# Edits to a minibinder against an Elstera cyclic nucleotide-binding domain-containing protein

The target is a cyclic nucleotide-binding domain-containing protein from Elstera, or possibly one domain of it.

Target sequence: MFLNEMTDDDLAWLTEIGEPTHQTAGTVLISEGTEGPDVYILLSGRAAVVGAGAVLAHLAPGDVAGEISLIDGMPASATVMLTAPAQVLRINRAALMVRLESGDGLAFRFHRAVARVLASRLRGSNQRAAMKPEVARMLNQLKAA

Starting minibinder sequence: MTLKELKRRYKEAMKSGKSPKEIKKLILLILLAMRKKENGGGDDDDAEITEEEIRRIERRIRR

The predicted pose of the binder on its target:
């Protein structure tokens, strides 16, 4: 989880620069293709990450959105939409980039936190792919041979 | 103080228009509590912030 990598001082800093808001279900925090989206920490509620016509992930309190575009510099790869009323902490992209580029301890822990989130998503994606009916049919054919 | 009570106080503070300082104190406490909850692996609101942790955060915010 993202928060587990962060120290008390890291979280205090993110909170200080962040802007708390409340939003209704259906609100789009980030649209696919957005260049330079802000980063959001979900304090309450739920969100869905939607791309390529499918739900790619679900976000729960403590999860973040927009962090991948911050890391790789690419436009948002998916839309992030609230699926319940939510409280979010919005963190200005430019301010966060300055801190991350300084290469200090927060920068290291932030990058490690993102890497763990991505690893978890990759493992989940591999499991879902292995359970697809087409893959199951192919495996059955191999067993028969 | 439990994560459930922190969330309740946060909602109330936002609705009533409490100062940015008070709101950010509650957000930080919520984040700290959520981090503790994740270490336990549950989704229960039993995660707690101790009085010492609260006082430490209050001193930080007072600056």
């Amino acid at each position: 989880m993202f928060l587990n990598e962060m120290t008390d001082d890291d979280l205090a800093w993110l909170t200080e620069i962040g802007e708390p808001t409340h939003q209704t279900a259906g609100t789009v925090l980030i649209s696919e293709g957005t260049e330079g989206p802000d980063v959001y920490i979900l304090l309450s509620g739920r969100a869905a990450v939607v791309g390529a016509g499918a739900v790619l992930a679900h976000l729960a309190p403590g999860d973040v959105a927009g962090e991948i575009s911050l890391i790789d510099g690419m436009p948002a790869s998916a839309t992030v939409m609230l699926t319940a009323p939510a409280q979010v902490l919005r963190i200005n992209r430019a301010a966060l980039m300055v801190r991350l580029e300084s290469g200090d301890g927060l920068a290291f822990r932030f990058h490690r936190a993102v890497a763990r989130v991505l690893a978890s998503r990759l493992r989940g994606s591999n499991q879902r792919a292995a359970m697809k009916p087409e893959v199951a049919r192919m495996l059955n054919q191999l067993k028969a041979a | 103080m439990t994560l459930k009570e922190l969330k309740r106080r946060y909602k109330e503070a936002m609705k009533s228009g409490k100062s940015p300082k008070e709101i950010k104190k509650l957000i930080l406490l919520i984040l700290l509590a959520m981090r503790k909850k994740e270490n336990g692996g549950g989704d229960d609101d039993d995660a707690e912030i101790t009085e010492e942790e609260i006082r430490r955060i209050e001193r930080r915010i007072r600056r």

All structures here are models, so every effect on binding is a prediction rather than a measurement.

## Helix 2 and its flanking helices

Design 1 makes the edits Ile23→Pro and Arg56→Phe in the starting binder, the first baseline, and ranks lower. In binder helix 3, Arg56 forms a salt bridge with target Asp8, whereas uncharged phenylalanine only grazes target Asp8 and Asp9. Proline gives up Ile23's faint contact with target Pro20 and may strain binder helix 2. Either edit could be responsible.

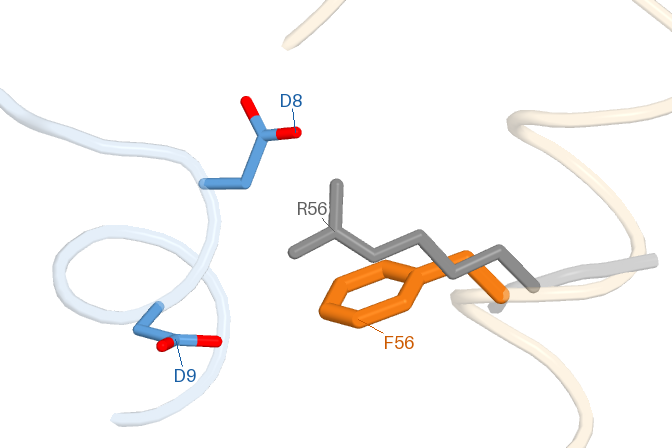
Arg56→Phe is shown beside target Asp8 and Asp9, with the old side chain gray, the new one orange and target residues blue. The close-ups each come from a single predicted structure, whose polar contacts are dashed; some don't hold up in repeat predictions, and the text doesn't count them.

Design 2 combines Tyr10→Phe with Glu38→Asp and ranks about level with the baseline, which stays in place. Without its hydroxyl, the ring in binder helix 1 loses a hydrogen bond to target Gln87, but it still rests against that residue and adds target Pro20 and Leu43. The shorter Asp38 withdraws from target Met1 and only brushes Asn4. The hydrogen bond seems dispensable, although gains and losses may cancel.

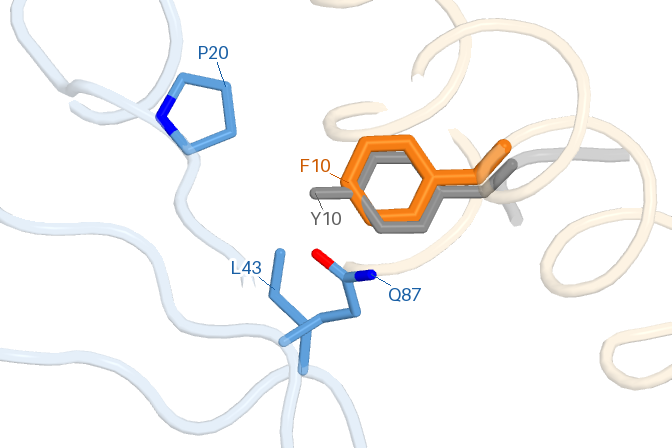
Tyr10→Phe is shown with target Pro20, Leu43 and Gln87.

With Tyr10→Ser and Leu31→Glu, design 3 is far less likely to bind, by the model. No reliable placement emerges, so its contacts cannot be read. In the baseline, Leu31 lies midway along binder helix 2 against target Leu3 and Leu43. Burying a charge among those leucines is probably costly, though serine also removes the ring that meets target Gln87.

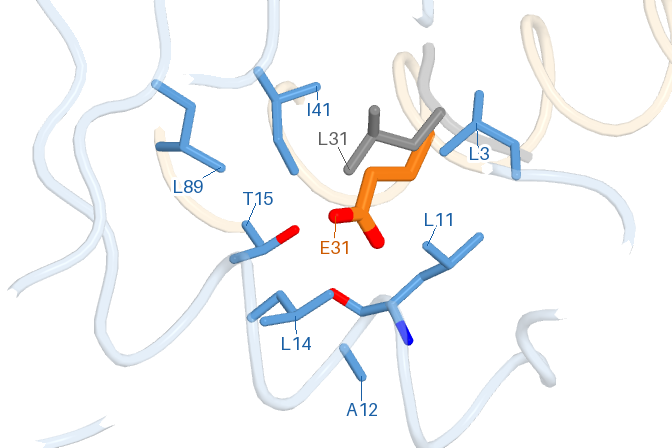
Leu31→Glu is laid onto the earlier design's pose, among target Leu3, Leu11, Thr15, Ile41 and Leu89.

Design 4 carries Ile23→Leu, Leu28→Gln and Met34→Phe, all in helix 2, and ranks much worse. Leu23 has no lasting contact, and polar Gln28 leaves target Leu11 for Thr15 while keeping Ala12. Phe34 meets the same target residues as methionine: Leu3, Leu43, Pro61 and Gly62. Meanwhile binder Leu31 loses both its leucine partners and Tyr10 its hydrogen bond, suggesting that the edits together unsettle the nonpolar center of the interface.

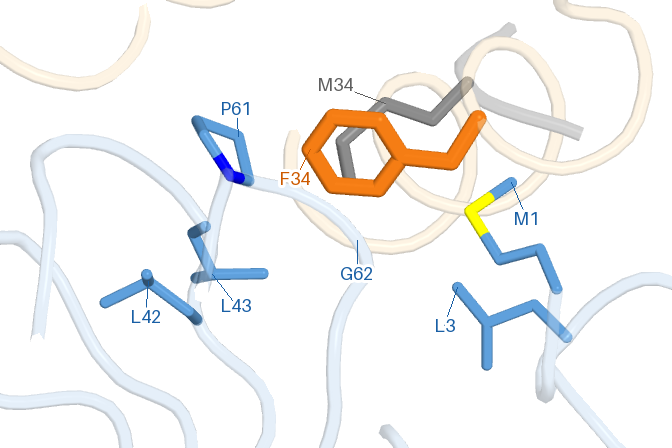
Met34→Phe is shown with target Leu3, Leu43, Pro61 and Gly62.

## The start of helix 2 and the target's Thr15–Gly18 stretch

Design 5, with Lys24→Glu and Leu32→Lys, is expected to be a weaker binder. Lys24 donates hydrogen bonds to the backbone of target Glu16 and Gly18. Glutamate cannot do this, and it brings a negative charge up against target Thr15 and the acidic Glu16. Lys32 turns leucine's simple contact with target Asp8 into a salt bridge, but the pair still falls short of the baseline.

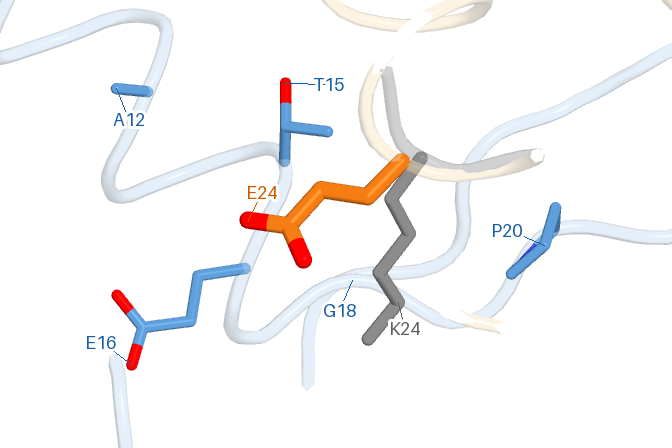
Lys24→Glu is shown near target Thr15, Glu16 and Gly18.

Together, Lys24→Gln and Met34→Glu are expected to enhance affinity, and design 6 becomes the baseline. Glutamine's neutral amide replaces lysine's hydrogen bonds with bonds to target Thr15 and the backbone of Ala12, and binder Leu28 now reaches Thr15 too. Glu34 keeps only target Pro61 among methionine's partners, while binder Glu38 comes near the like-charged target Asp63. The contacts make Gln24 the easier explanation, but neither edit is tested alone.

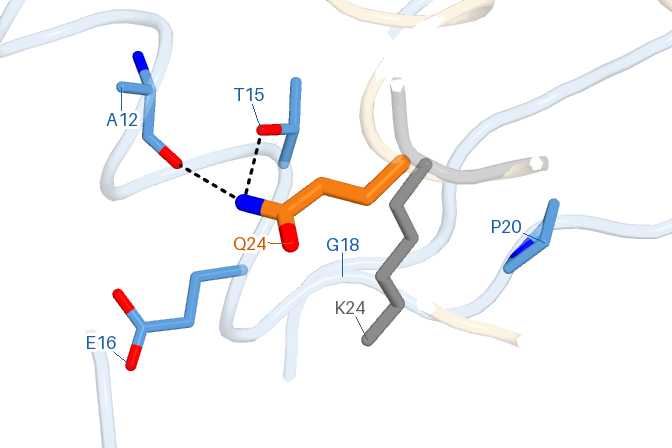
Lys24→Gln is shown with target Ala12, Thr15, Glu16 and Gly18.

Design 7 adds Pro20→Arg, Asp43→Ser and Ile49→Met and ranks higher, so all three pass into the baseline. Binder Arg20, early in helix 2, only skims target Glu16 and Gly18, and the two loop positions make no consistent contact before or after. The contacts therefore explain little. Adding a positive charge and removing a negative one may suit this acidic surface.

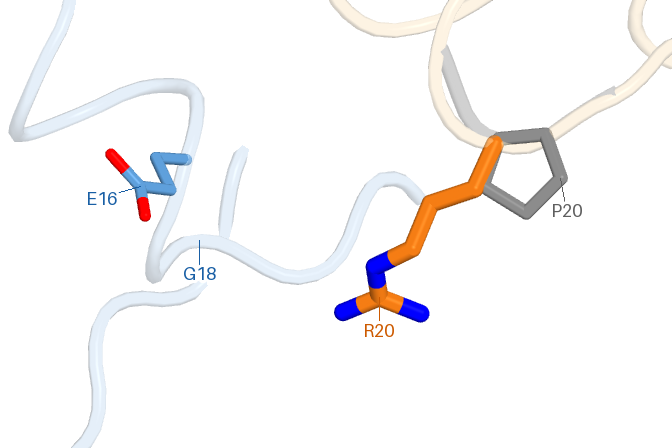
Binder Pro20→Arg is shown near target Glu16 and Gly18.

## The end of helix 2 and the target's N-terminus

The edits Glu38→His, Asn39→Gln and Met49→Leu leave design 8 less likely to bind, by the model. Glu38 in the baseline hydrogen-bonds to the backbone of target Met1, whereas histidine only lightly touches target Met1, Asn4 and Pro61. Position 39 remains marginal and position 49 stays off the target. Farther away, binder Gln24 loses its hydrogen bonds and Leu31 loses target Leu11, so the cause is hard to locate.

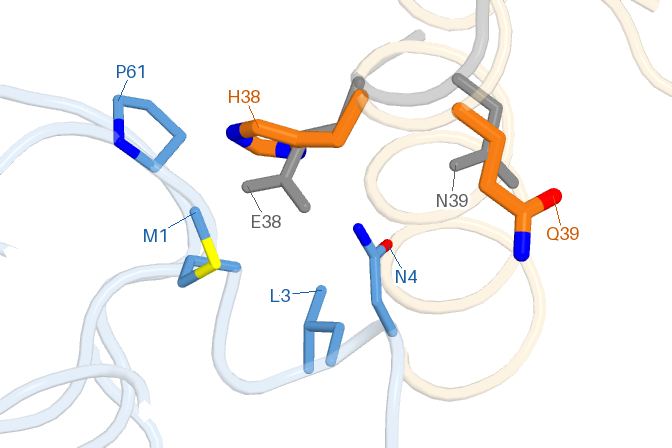
Glu38→His and Asn39→Gln are shown with target Met1, Leu3, Asn4 and Pro61.

In design 9, Glu34→Leu and Arg35→Phe are expected to reduce affinity sharply. Leucine simply takes over the contact with target Pro61. Arg35 lies along target Leu3 and Asn4, hydrogen-bonds to the backbone of Met6 and forms a salt bridge with Asp8. Phenylalanine rests against target Met1, Leu3 and Asn4 but can supply neither polar interaction, which is the likeliest reason for the drop.

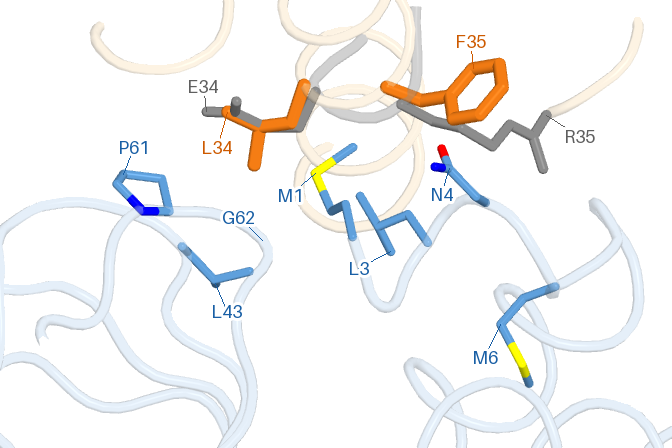
Arg35→Phe and Glu34→Leu are shown with target Met1, Leu3, Asn4, Met6 and Pro61.

## The middle of helix 2 and the target's nonpolar patch

Design 10 introduces Leu31→Asn, Glu34→Val and Arg60→His and ranks far below the baseline. The model cannot settle on a binding mode. Asparagine puts a polar group where leucine meets target Leu3, Leu11 and Leu43, and valine is a poorer helix former than the glutamate beside target Pro61. Histidine is unlikely to keep the salt bridge from Arg60, in binder helix 3, to target Asp9. The resemblance to design 3 casts suspicion on position 31 without isolating it.

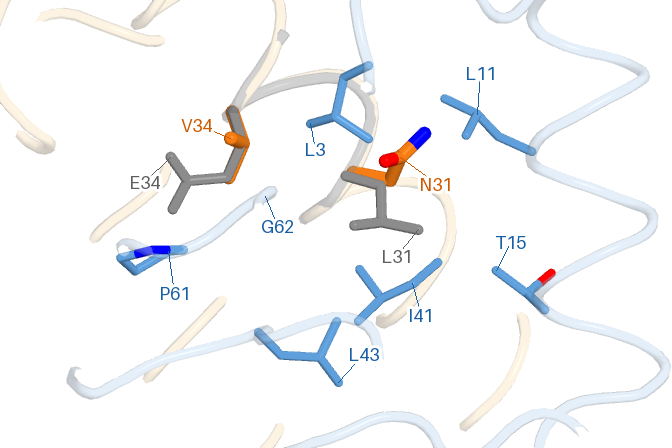
Leu31→Asn and Glu34→Val are laid onto the earlier design's pose, near target Leu3, Leu11, Leu43 and Pro61.

A weaker binder is predicted for design 11, which has Leu31→Phe, Glu38→Asp and Arg60→Trp. Phenylalanine keeps leucine's partners and extends to target Thr15, Ile41 and Leu89, although binder Arg35 loses target Leu3. Asp38 trades the hydrogen bond to target Met1 for one to Asn4. Trp60 covers target Asp8, Asp9 and Ala12 but forfeits the salt bridge. Broader contact does not rescue the combination, perhaps because of the lost charge pair or crowding by the rings.

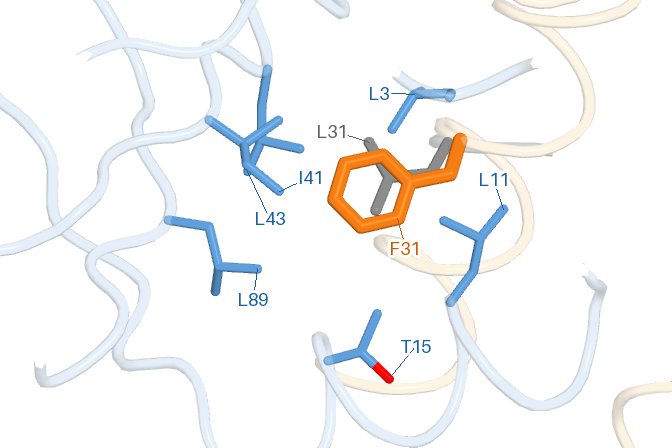
Leu31→Phe is shown among target Leu3, Leu11, Thr15, Ile41, Leu43 and Leu89.

Design 12 pairs Met14→Val with Glu34→Trp and ranks worse. The short valine in binder helix 1 no longer reaches target Pro20. Tryptophan keeps target Pro61 and gains a hydrogen bond to the backbone of Leu43, but binder Tyr10, Leu31 and Glu38 lose their links to target Leu43, Leu11 and Met1, respectively. The shortened side chain, the bulky ring or both may shift the fit.

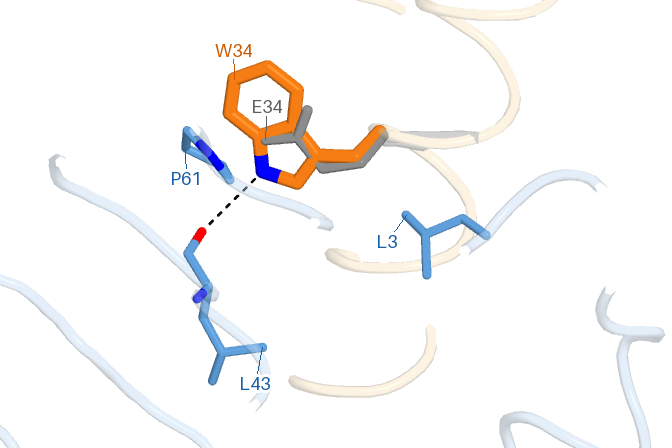
Glu34→Trp is shown with target Leu3, Leu43 and Pro61.

## Along the binding face of helix 2

With Gln24→Glu and Ile30→Tyr, design 13 is expected to be a much weaker binder. Glutamate loses the amide's hydrogen bonds and places a like charge beside target Glu16, so repulsion is a plausible cause, as in design 5. Tyr30 turns a faint contact with target Leu43 into a firmer one with a backbone hydrogen bond. Its bulk may also count against it, since binder Leu28 loses target Thr15 and Leu31 loses target Leu11.

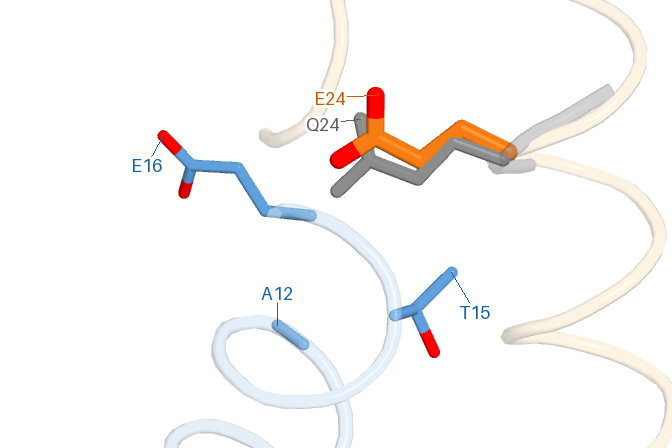
Gln24→Glu is shown with target Ala12, Thr15 and Glu16.

Design 14 makes the edits Ile27→Val, Glu38→Asn and Asn39→Gln with little change in rank, and they are not carried forward. Valine preserves isoleucine's contacts with target Thr15, Pro20, Leu43 and Leu89. Neutral Asn38 removes the like charge near target Asp63 and hydrogen-bonds to Asn4, while Gln39 stays peripheral. Binder Gln24 loses its hydrogen bonds here too, which suggests that they are not essential in themselves.

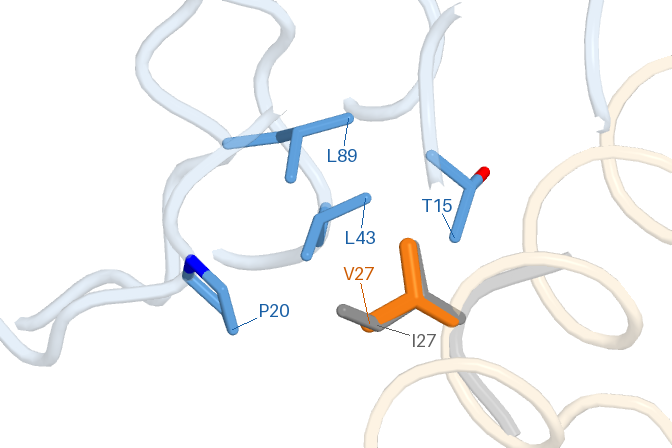
Ile27→Val is shown with target Thr15, Pro20, Leu43 and Leu89.

Leu28→Phe and Leu31→Ile place design 15 far lower than the baseline. Phe28 keeps target Leu11 and Ala12 but exchanges Thr15 for Asp8, and Ile31 touches the same target leucines as before. Binder Tyr10, Leu32 and Arg35 lose target Leu43, Asp8 and Leu3, respectively. These shifts do not fully explain so large a fall, but a wide ring and a β-branched side chain may fit less well than the leucines.

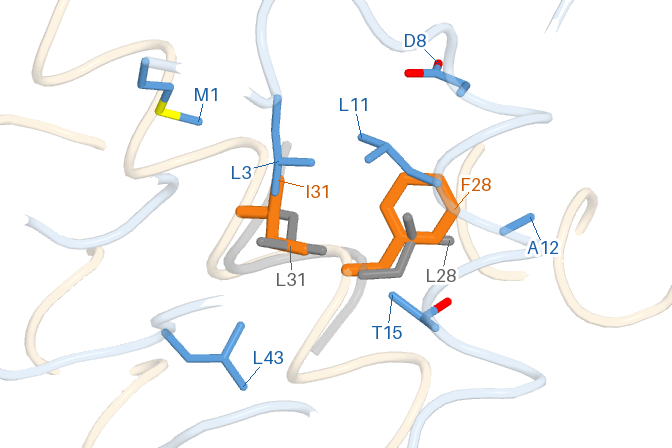
Leu31→Ile and Leu28→Phe are shown with target Leu3, Asp8, Leu11, Ala12, Thr15 and Leu43.

Design 16, carrying Glu34→Asp and Arg35→Tyr, is much less likely to bind, by the model, and yields no dependable arrangement of the two proteins. Tyrosine cannot reproduce arginine's salt bridge with target Asp8, echoing design 9. Aspartate is shorter than the glutamate that reaches target Pro61 and less suited to a helix, so it may contribute as well.

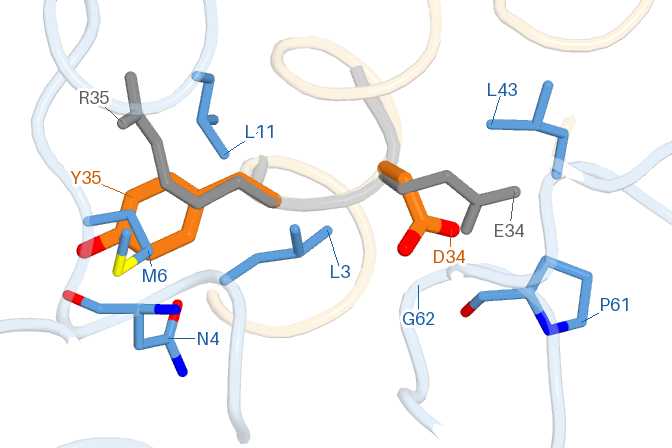
Arg35→Tyr and Glu34→Asp are laid onto the earlier design's pose, near target Leu3, Asn4, Met6 and Pro61.

## The interface as a whole

Design 7 is the best overall, ranking above the starting binder with a confidently modeled interface. It carries Pro20→Arg, Lys24→Gln, Met34→Glu, Asp43→Ser and Ile49→Met.

Final sequence: MTLKELKRRYKEAMKSGKSRKEIQKLILLILLAERKKENGGGSDDDAEMTEEEIRRIERRIRR

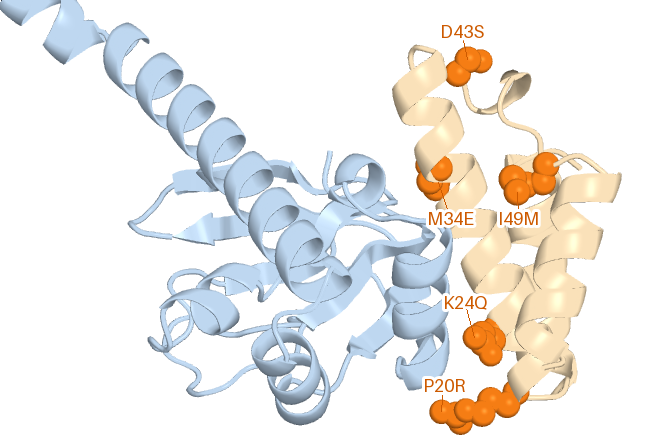
The final complex is shown with the target pale blue, the binder pale orange and side chains that differ from the start as orange spheres.

Because the edits come in groups, preferences at single positions are inferences. The predictions favor a binder whose helix 2 presents an aliphatic core: leucine at 28 and 31 against target Leu3, Leu11, Ala12 and Leu43, and isoleucine or valine at 27 against target Thr15, Pro20, Leu43 and Leu89. Helix 1 supports it with tyrosine or phenylalanine at 10, beside target Gln87, and methionine at 14, on target Pro20.

Around that core, the predictions favor arginine at binder positions 35 and 60, paired with target Asp8 and Asp9, neutral glutamine at 24 beside target Thr15, and glutamate at 34 beside target Pro61. Binder position 38 appears more tolerant, accepting aspartate or asparagine in some combinations. The features to avoid, by these predictions, are polar side chains at 28 or 31, a negative charge facing target Glu16, aromatic replacements for the salt-bridging arginines, and extra bulk on the binding face of helix 2, even where it adds contacts.